A nanobody against an Azospirillum nucleotidyltransferase

The nanobody covers a mostly helical surface of a polymerase beta nucleotidyltransferase domain-containing protein from Azospirillum, where charged and hydrophobic side chains lie close together. All structures here are models, and every effect on binding is a prediction drawn from them, not a measurement.

Target: MDTAPQTRAAIAAFRQGAEAVFGSRLESILLFGSRSRDDYTDESDLDLAVILKDEPADPLEEADRVMDIAFVPTMEAGRIVQPFVWSARTLRTSQHPLIRTVREQGVPV

Starting nanobody: QVQLVESGGGLVQAGGSLRLSCAASGSTIRGYIMGWYRQAPGKQRELVAAISPLGTTQYADSVKGRFTLSRDNAKNTVYLQMNSLKPEDTAVYYCNVVGSTEYWGQGTQVTVSS

This is the structural model for those sequences.
């Protein structure tokens, strides 16, 4: 996992925002993609999956919310914080290749 | 595949105003952070303003208080209102999805005369 100070700061800012927006709905945040493996660069996106306990009524609204949470970390870190949001059930059961990657490689942050 | 078309540039006197438009086609921009950038001759392209899907904005220090970024998701369009223009605002202005290197259009020239 990337432990650079800038990466840690961006993750912390994102986590604070997700906690404020989702509260008790928030189950976990998972880092995945190249930064969860050792094949990242300084310009790699910071891929963060927000896992919610409940099934969202409007998945597009939740996607907008996590992108808004990523806005300040992205602007301040100089790196793209790329957020995703899924329910815990979807993370557990989906066969979508991206979600399988998160399930298999995601690291709690 | 999204295509972004910038318009609204031109020649204005210092202290004047322009409104730039960024019209998107091929895909919706509603879920993305959209940005306006500018590039003066011999300089690197710089981010001037950004807007989140829910309308949160951030501006470069050099334009704060003078430029206002807004979006109209129904029209798939982003606008940059530029007031109190200065000669140093002279540049080609581009819009893009923040984080993308792919969707650069031709831009729109803004020239501010003293």
């Amino acid at each position: 996992m990337d432990t650079a100070p800038q990466t840690r700061a961006a993750i912390a800012a994102f986590r604070q925002g997700a906690e404020a927006v989702f509260g008790s709905r928030l189950e976990s945040i998972l880092l995945f993609g190249s930064r969860s493996r050792d094949d990242y660069t300084d310009e790699s996106d910071l891929d963060l999956a927000v896992i919610l306990k409940d099934e969202p009524a409007d998945p597009l609204e939740e996607a907008d919310r996590v992108m808004d949470i990523a806005f300040v970390p992205t602007m301040e870190a100089g790196r793209i914080v790329q957020p995703f949001v899924w329910s815990a059930r979807t993370l557990r059961t989906s066969q979508h290749p991206l979600i399988r990657t998160v399930r298999e490689q995601g690291v709690p942050v | 595949q999204v295509q972004l078309v910038e318009s609204g540039g031109g020649l204005v006197q210092a202290g004047g105003s322009l409104r730039l438009s960024c019209a998107a086609s091929g895909s919706t921009i509603r879920g993305y952070i959209m940005g306006w950038y500018r590039q003066a001759p011999g300089k690197q392209r710089e981010l001037v303003a950004a807007i989140s899907p829910l309308g949160t904005t951030q501006y470069a220090d050099s334009v704060k208080g003078r430029f206002t970024l807004s979006r109209d998701n129904a029209k798939n369009t982003v606008y940059l209102q530029m007031n109190s223009l200065k000669p140093e605002d002279t540049a080609v202005y581009y819009c893009n999805v923040v984080g993308s290197t792919e969707y650069w259009g031709q831009g729109t020239q803004v020239t501010v005369s003293s």

Numbering runs sequentially along each chain, without an antibody scheme. Changes are always to the nanobody, and the residues it touches are the target's. Each variant is built on and compared with the baseline, the best design so far.

Arginine 30 to lysine alters a CDR1 salt bridge to the target's Asp64. Would this variant bind more weakly or more strongly? Far more weakly, the prediction says. No reliable pose emerges. Lysine keeps the charge, so arginine's longer reach and broader hydrogen-bonding head may matter.

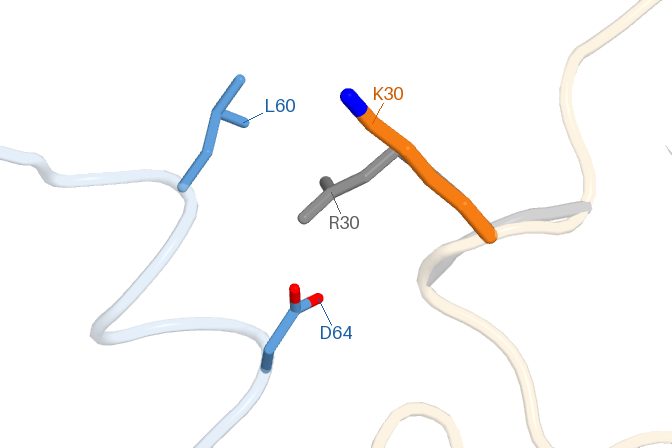
Arginine 30 to lysine, overlaid on the baseline pose near Leu60 and Asp64, with the old side chain gray, the new one orange and target residues blue. Here and below, any dashes link polar atoms that lie close in one sampled model; a bond that most other predictions lack is treated as absent in the text.

Is valine 98 to alanine, at a CDR3 contact with Met75, deleterious? Yes, it is predicted to be. The model cannot place the binder with confidence, perhaps because alanine leaves too little hydrophobic surface against the methionine.

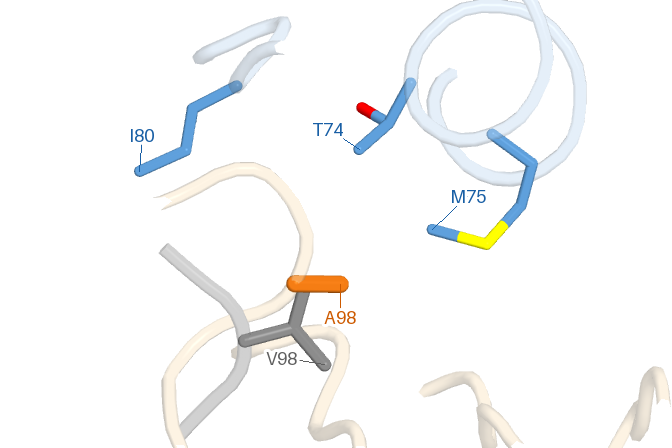
Valine 98 to alanine, with the target's Thr74, Met75 and Ile80.

Leu54 in CDR2 rests against Asp64, Arg65 and Asp68, and its backbone hydrogen-bonds to Asp68. What is the predicted effect of leucine 54 to lysine? Strongly negative. The pose becomes uncertain. Despite the nearby aspartates, this spot may need leucine's packing more than a positive charge.

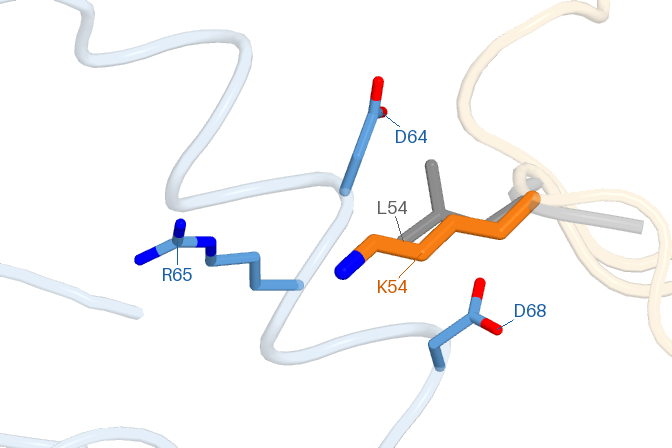
Leucine 54 to lysine, overlaid on the baseline pose beside Asp64, Arg65 and Asp68.

Gly99 in CDR3 only grazes Ile80. Should we expect glycine 99 to methionine to boost binding? No, expect a steep decline. No convincing complex forms, and the contacts do not explain why.

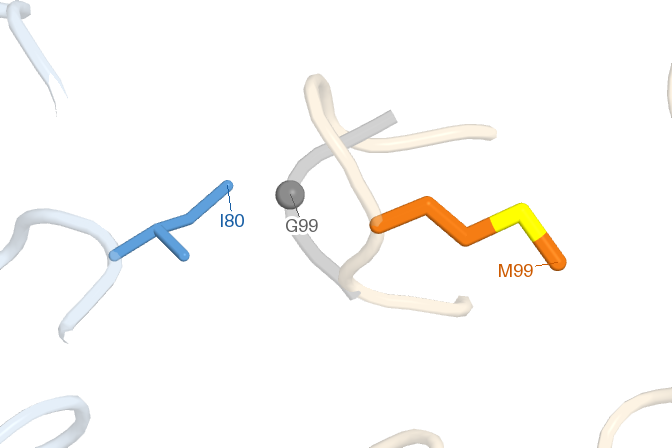
Glycine 99 to methionine, with the target's Ile80.

Arg30 pairs with Asp64, Gly31 brushes Asp64 and Met67, and Thr56 hydrogen-bonds to Asp68 while touching Phe71. Would arginine 30 to lysine, glycine 31 to arginine and threonine 56 to phenylalanine weaken or strengthen binding? Weaken it greatly, most likely. There is no dependable pose. Lys30 is unfavorable by itself, so the other changes cannot be judged.

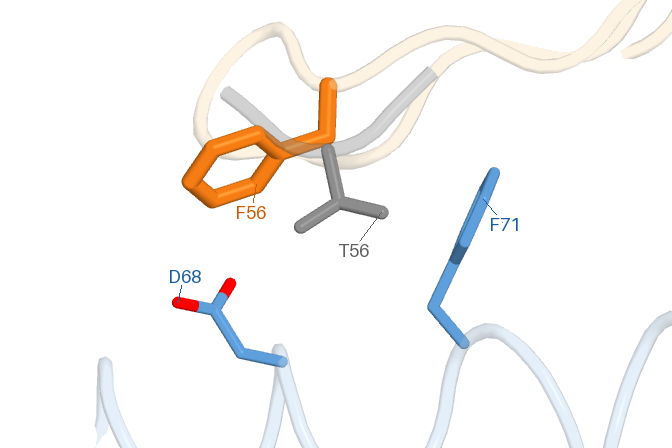
Threonine 56 to phenylalanine, with the target's Asp68 and Phe71.

Does leucine 54 to valine, at the contact with Asp64, Arg65 and Asp68, harm binding? Yes, severely in the prediction. The binder finds no settled placement. Valine is hydrophobic but shorter and branched nearer the backbone, which suggests, together with the lysine result, that leucine's shape matters.

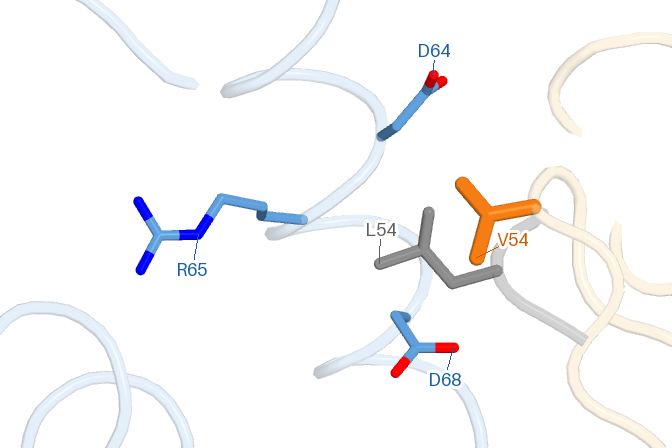
Leucine 54 to valine, with the target's Asp64, Arg65 and Asp68.

What is the modelled effect of glycine 99 to phenylalanine, at that faint contact with Ile80? Positive. The ring packs against Thr74, Gly78, Arg79 and Ile80, and the binder's Ile33 gains contact with Thr74. Given methionine's result, the benefit probably comes from a flat, rigid ring rather than bulk alone. Phe99 joins the baseline.

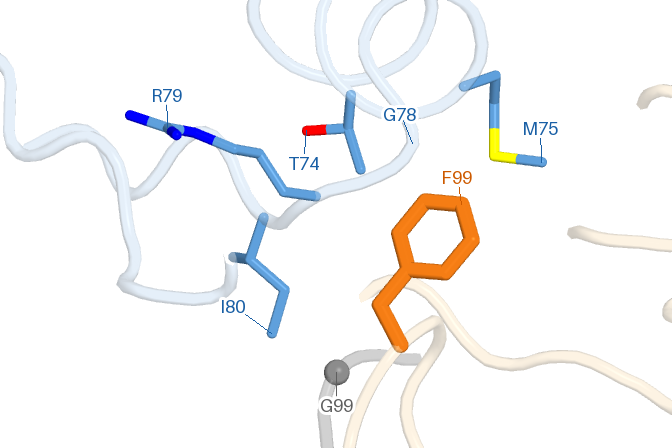
Glycine 99 to phenylalanine, with the target's Thr74, Met75, Gly78, Arg79 and Ile80.

Ser52 in CDR2 hydrogen-bonds to Asp68 and touches Phe71. Should serine 52 to threonine improve binding? No, expect about the same. Threonine keeps both contacts and adds packing on Asp68, while Phe99 reaches Met75. However, Ile33 loses Thr74 and Leu54 loses its backbone bond to Asp68. These shifts may cancel, and serine stays.

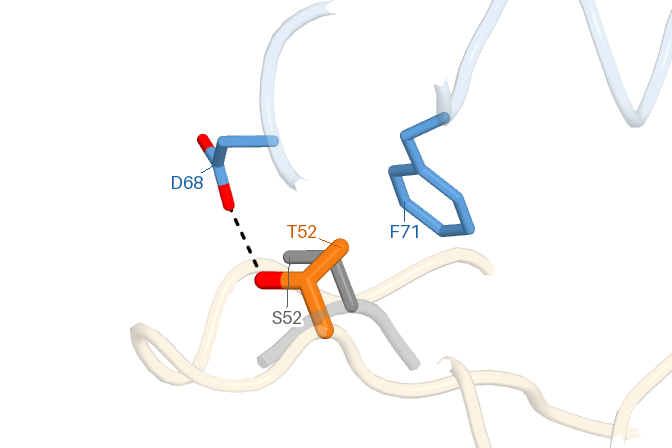
Serine 52 to threonine, with the target's Asp68 and Phe71.

Arg30 meets Asp64, Pro53 lies against Met67, and Thr56 contacts Asp68 and Phe71. Would arginine 30 to lysine, proline 53 to tyrosine and threonine 56 to serine give weaker or stronger binding? Much weaker, most likely. The modelled placement is unreliable. Tyrosine may crowd the helix, but Lys30 alone could account for the result.

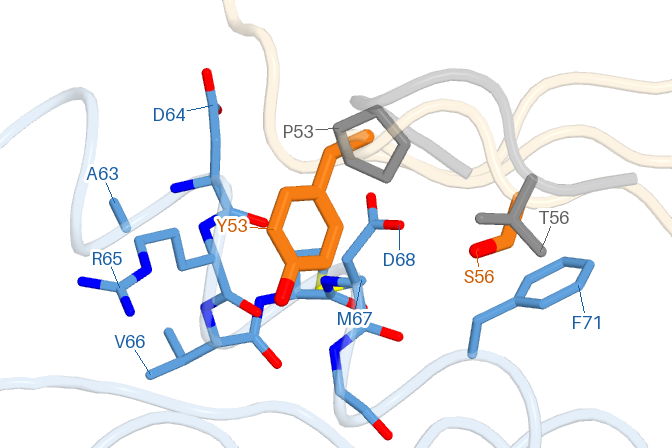
Proline 53 to tyrosine and threonine 56 to serine, overlaid on the baseline pose along the target's Ala63 to Phe71 stretch.

In CDR2, Ile51 skims Phe71, Leu54 contacts Asp64 and Asp68, and Gly55 skims Asp68. Is combining isoleucine 51 to leucine, leucine 54 to asparagine and glycine 55 to proline deleterious? Yes, by prediction. The binder adopts a different pose: Leu51's backbone hydrogen-bonds to His96, Asn54 bonds to Asp45, and Pro55 has no lasting contact. The new bonds apparently do not make up for the original fit.

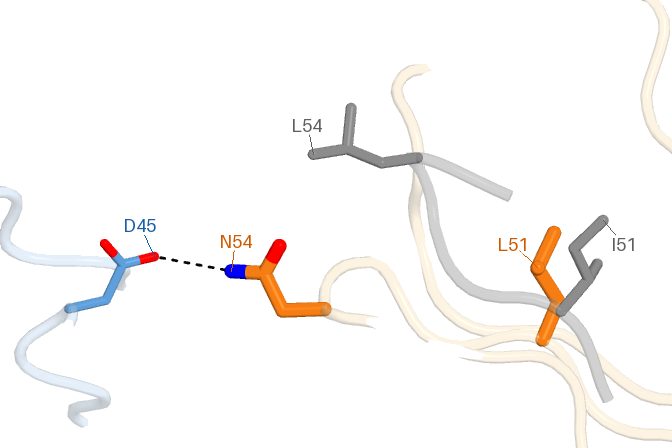
Leucine 54 to asparagine and isoleucine 51 to leucine, with the target's Asp45 and the old binder overlaid on the new pose.

Gly31 brushes Asp64 and Met67, Ile33 packs against Met67, Phe71 and Thr74, and Leu54 sits on Asp64 and Asp68. What is the computed effect of glycine 31 to serine, isoleucine 33 to histidine and leucine 54 to isoleucine? Sharply negative. No trustworthy pose remains. Polar histidine may suit the hydrophobic patch poorly, and isoleucine branches early as valine does, but the causes cannot be separated.

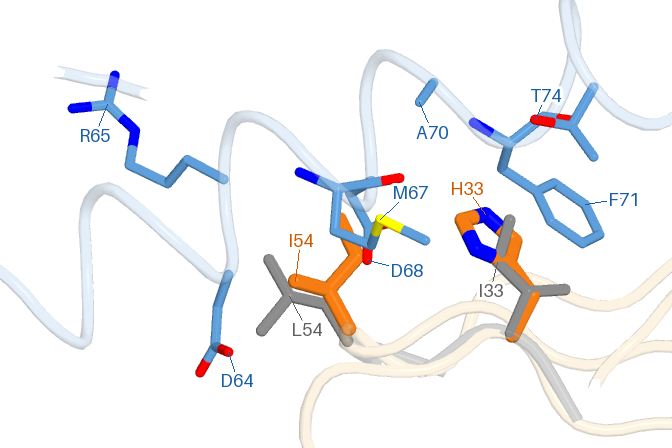
Isoleucine 33 to histidine and leucine 54 to isoleucine, overlaid on the baseline pose near Asp64, Met67, Asp68, Phe71 and Thr74.

Thr56 hydrogen-bonds to Asp68 and leans on Phe71. Should we expect a boost from threonine 56 to asparagine? Yes, a boost is likely. Asparagine keeps both contacts, while Pro53 regains packing on Asp64 and Leu54 on Arg65. Its amide may reach Asp68 in a way that seats the whole loop better. Asn56 is carried forward.

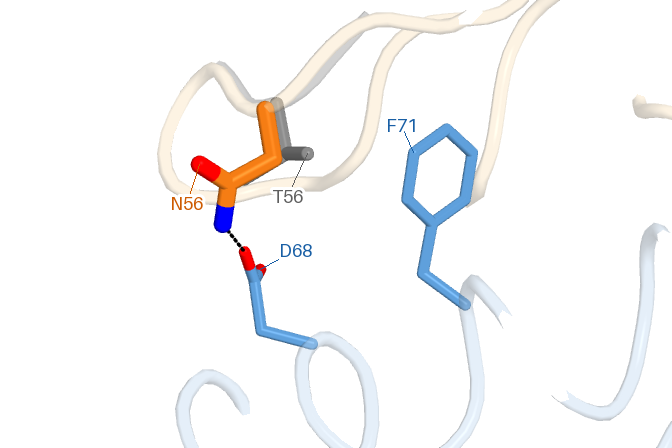
Threonine 56 to asparagine, with the target's Asp68 and Phe71.

Would glycine 31 to serine alone, at the light contact with Asp64 and Met67, weaken or strengthen binding? Weaken it, most likely. Serine touches the same residues just as lightly, and Leu54 loses Arg65. Glycine may allow a backbone shape that helps the neighboring loop settle.

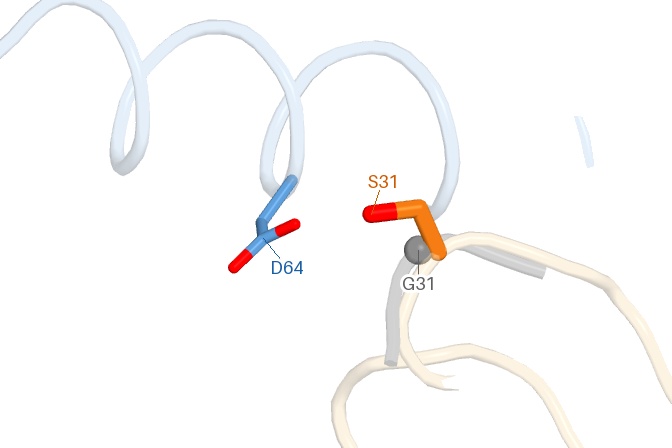
Glycine 31 to serine, with the target's Asp64.

Ser52 contacts Asp68 and Phe71, Gln58 lies on Phe71 and Met75, and Phe99 covers Thr74, Gly78 and Arg79. Are serine 52 to tryptophan, glutamine 58 to isoleucine and phenylalanine 99 to glutamate harmful together? Yes, the predicted loss is large. The model offers no firm pose. Tryptophan removes a hydroxyl and adds bulk, and glutamate replaces a packing ring with charge, but no single change can be blamed.

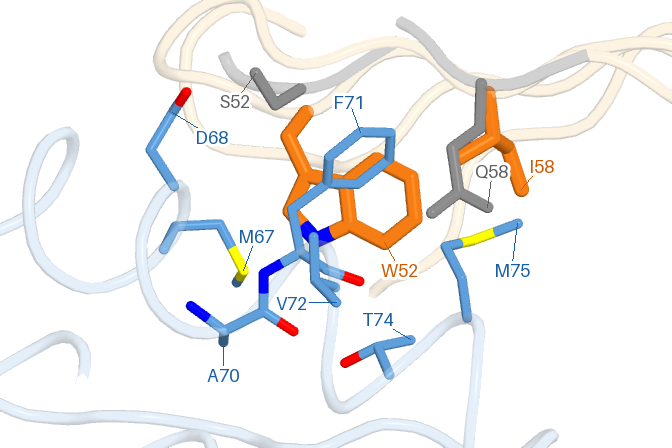
Serine 52 to tryptophan and glutamine 58 to isoleucine, overlaid on the baseline pose near Met67, Asp68, Phe71 and Met75.

What is the predicted effect of serine 52 to alanine, at the same contact with Asp68 and Phe71? Negative. Alanine still touches Phe71 but cannot hydrogen-bond to Asp68. Since threonine is tolerated, the hydroxyl seems to be what counts.

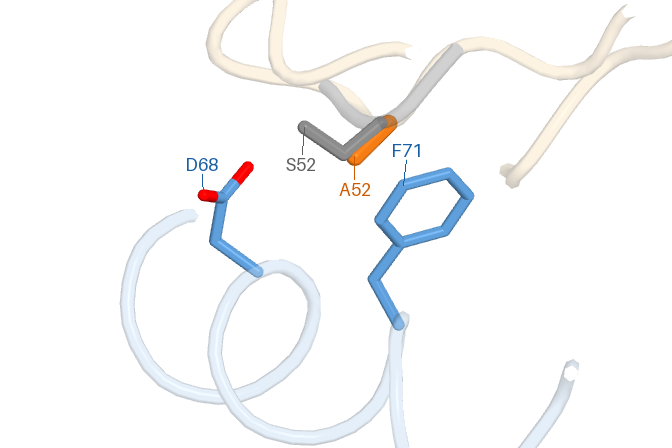
Serine 52 to alanine, with the target's Asp68 and Phe71.

Tyr32 in CDR1, and Ser100 and Glu102 in CDR3, have no consistent contact with the target. Should tyrosine 32 to lysine, serine 100 to lysine and glutamate 102 to aspartate boost binding? Yes, a gain is expected. Lys100 forms a salt bridge with Asp45 and packs against Ile80, and Arg30 gains contact with Leu60. Lys32 and Asp102 make no steady contact. The new charge pair is a plausible explanation, though no variant isolates it. All three changes are kept.

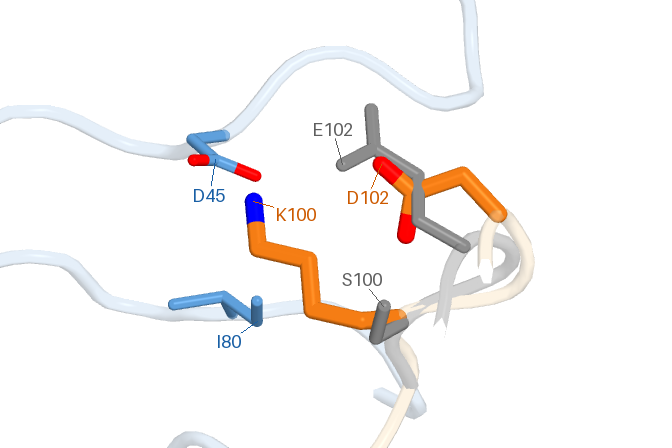
Serine 100 to lysine and glutamate 102 to aspartate, with the target's Asp45 and Ile80.

This variant, carrying Lys32, Asn56, Phe99, Lys100 and Asp102, is the best overall. Its interface is modelled with confidence, and it is predicted to bind far better than the start.

Final nanobody: QVQLVESGGGLVQAGGSLRLSCAASGSTIRGKIMGWYRQAPGKQRELVAAISPLGNTQYADSVKGRFTLSRDNAKNTVYLQMNSLKPEDTAVYYCNVVFKTDYWGQGTQVTVSS

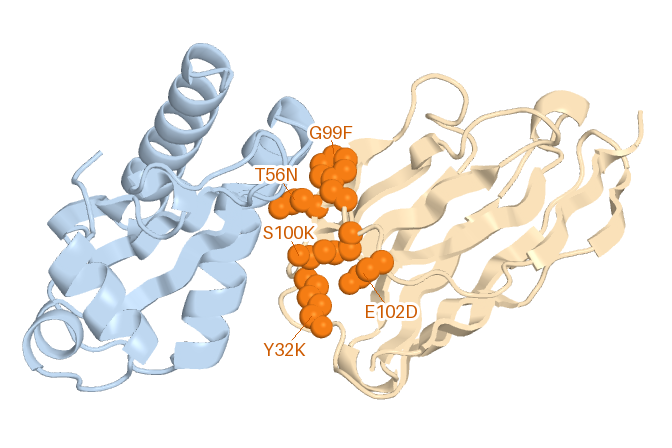
The final complex, with the target pale blue, the binder pale orange and side chains that differ from the start as orange spheres.

The predictions favor a binder that covers the target's hydrophobic Met67, Phe71 and Met75 while satisfying the neighboring aspartates. Asp64 is best met by arginine at binder position 30. Asp68 favors a small hydroxyl side chain at 52, asparagine at 56 and a backbone bond from leucine at 54. Ile33, Ala50, Pro53 and Gln58 supply packing, though none is tested alone. An aromatic ring at 99 suits the edge formed by Thr74, Gly78 and Arg79, and lysine at 100 appears to suit Asp45.

The predictions argue against lysine at 30, serine at 31, alanine at 52 or 98, lysine or valine at 54, and methionine at 99. On this surface, keeping a side chain's charge or hydrophobicity is often not enough without the shape to match.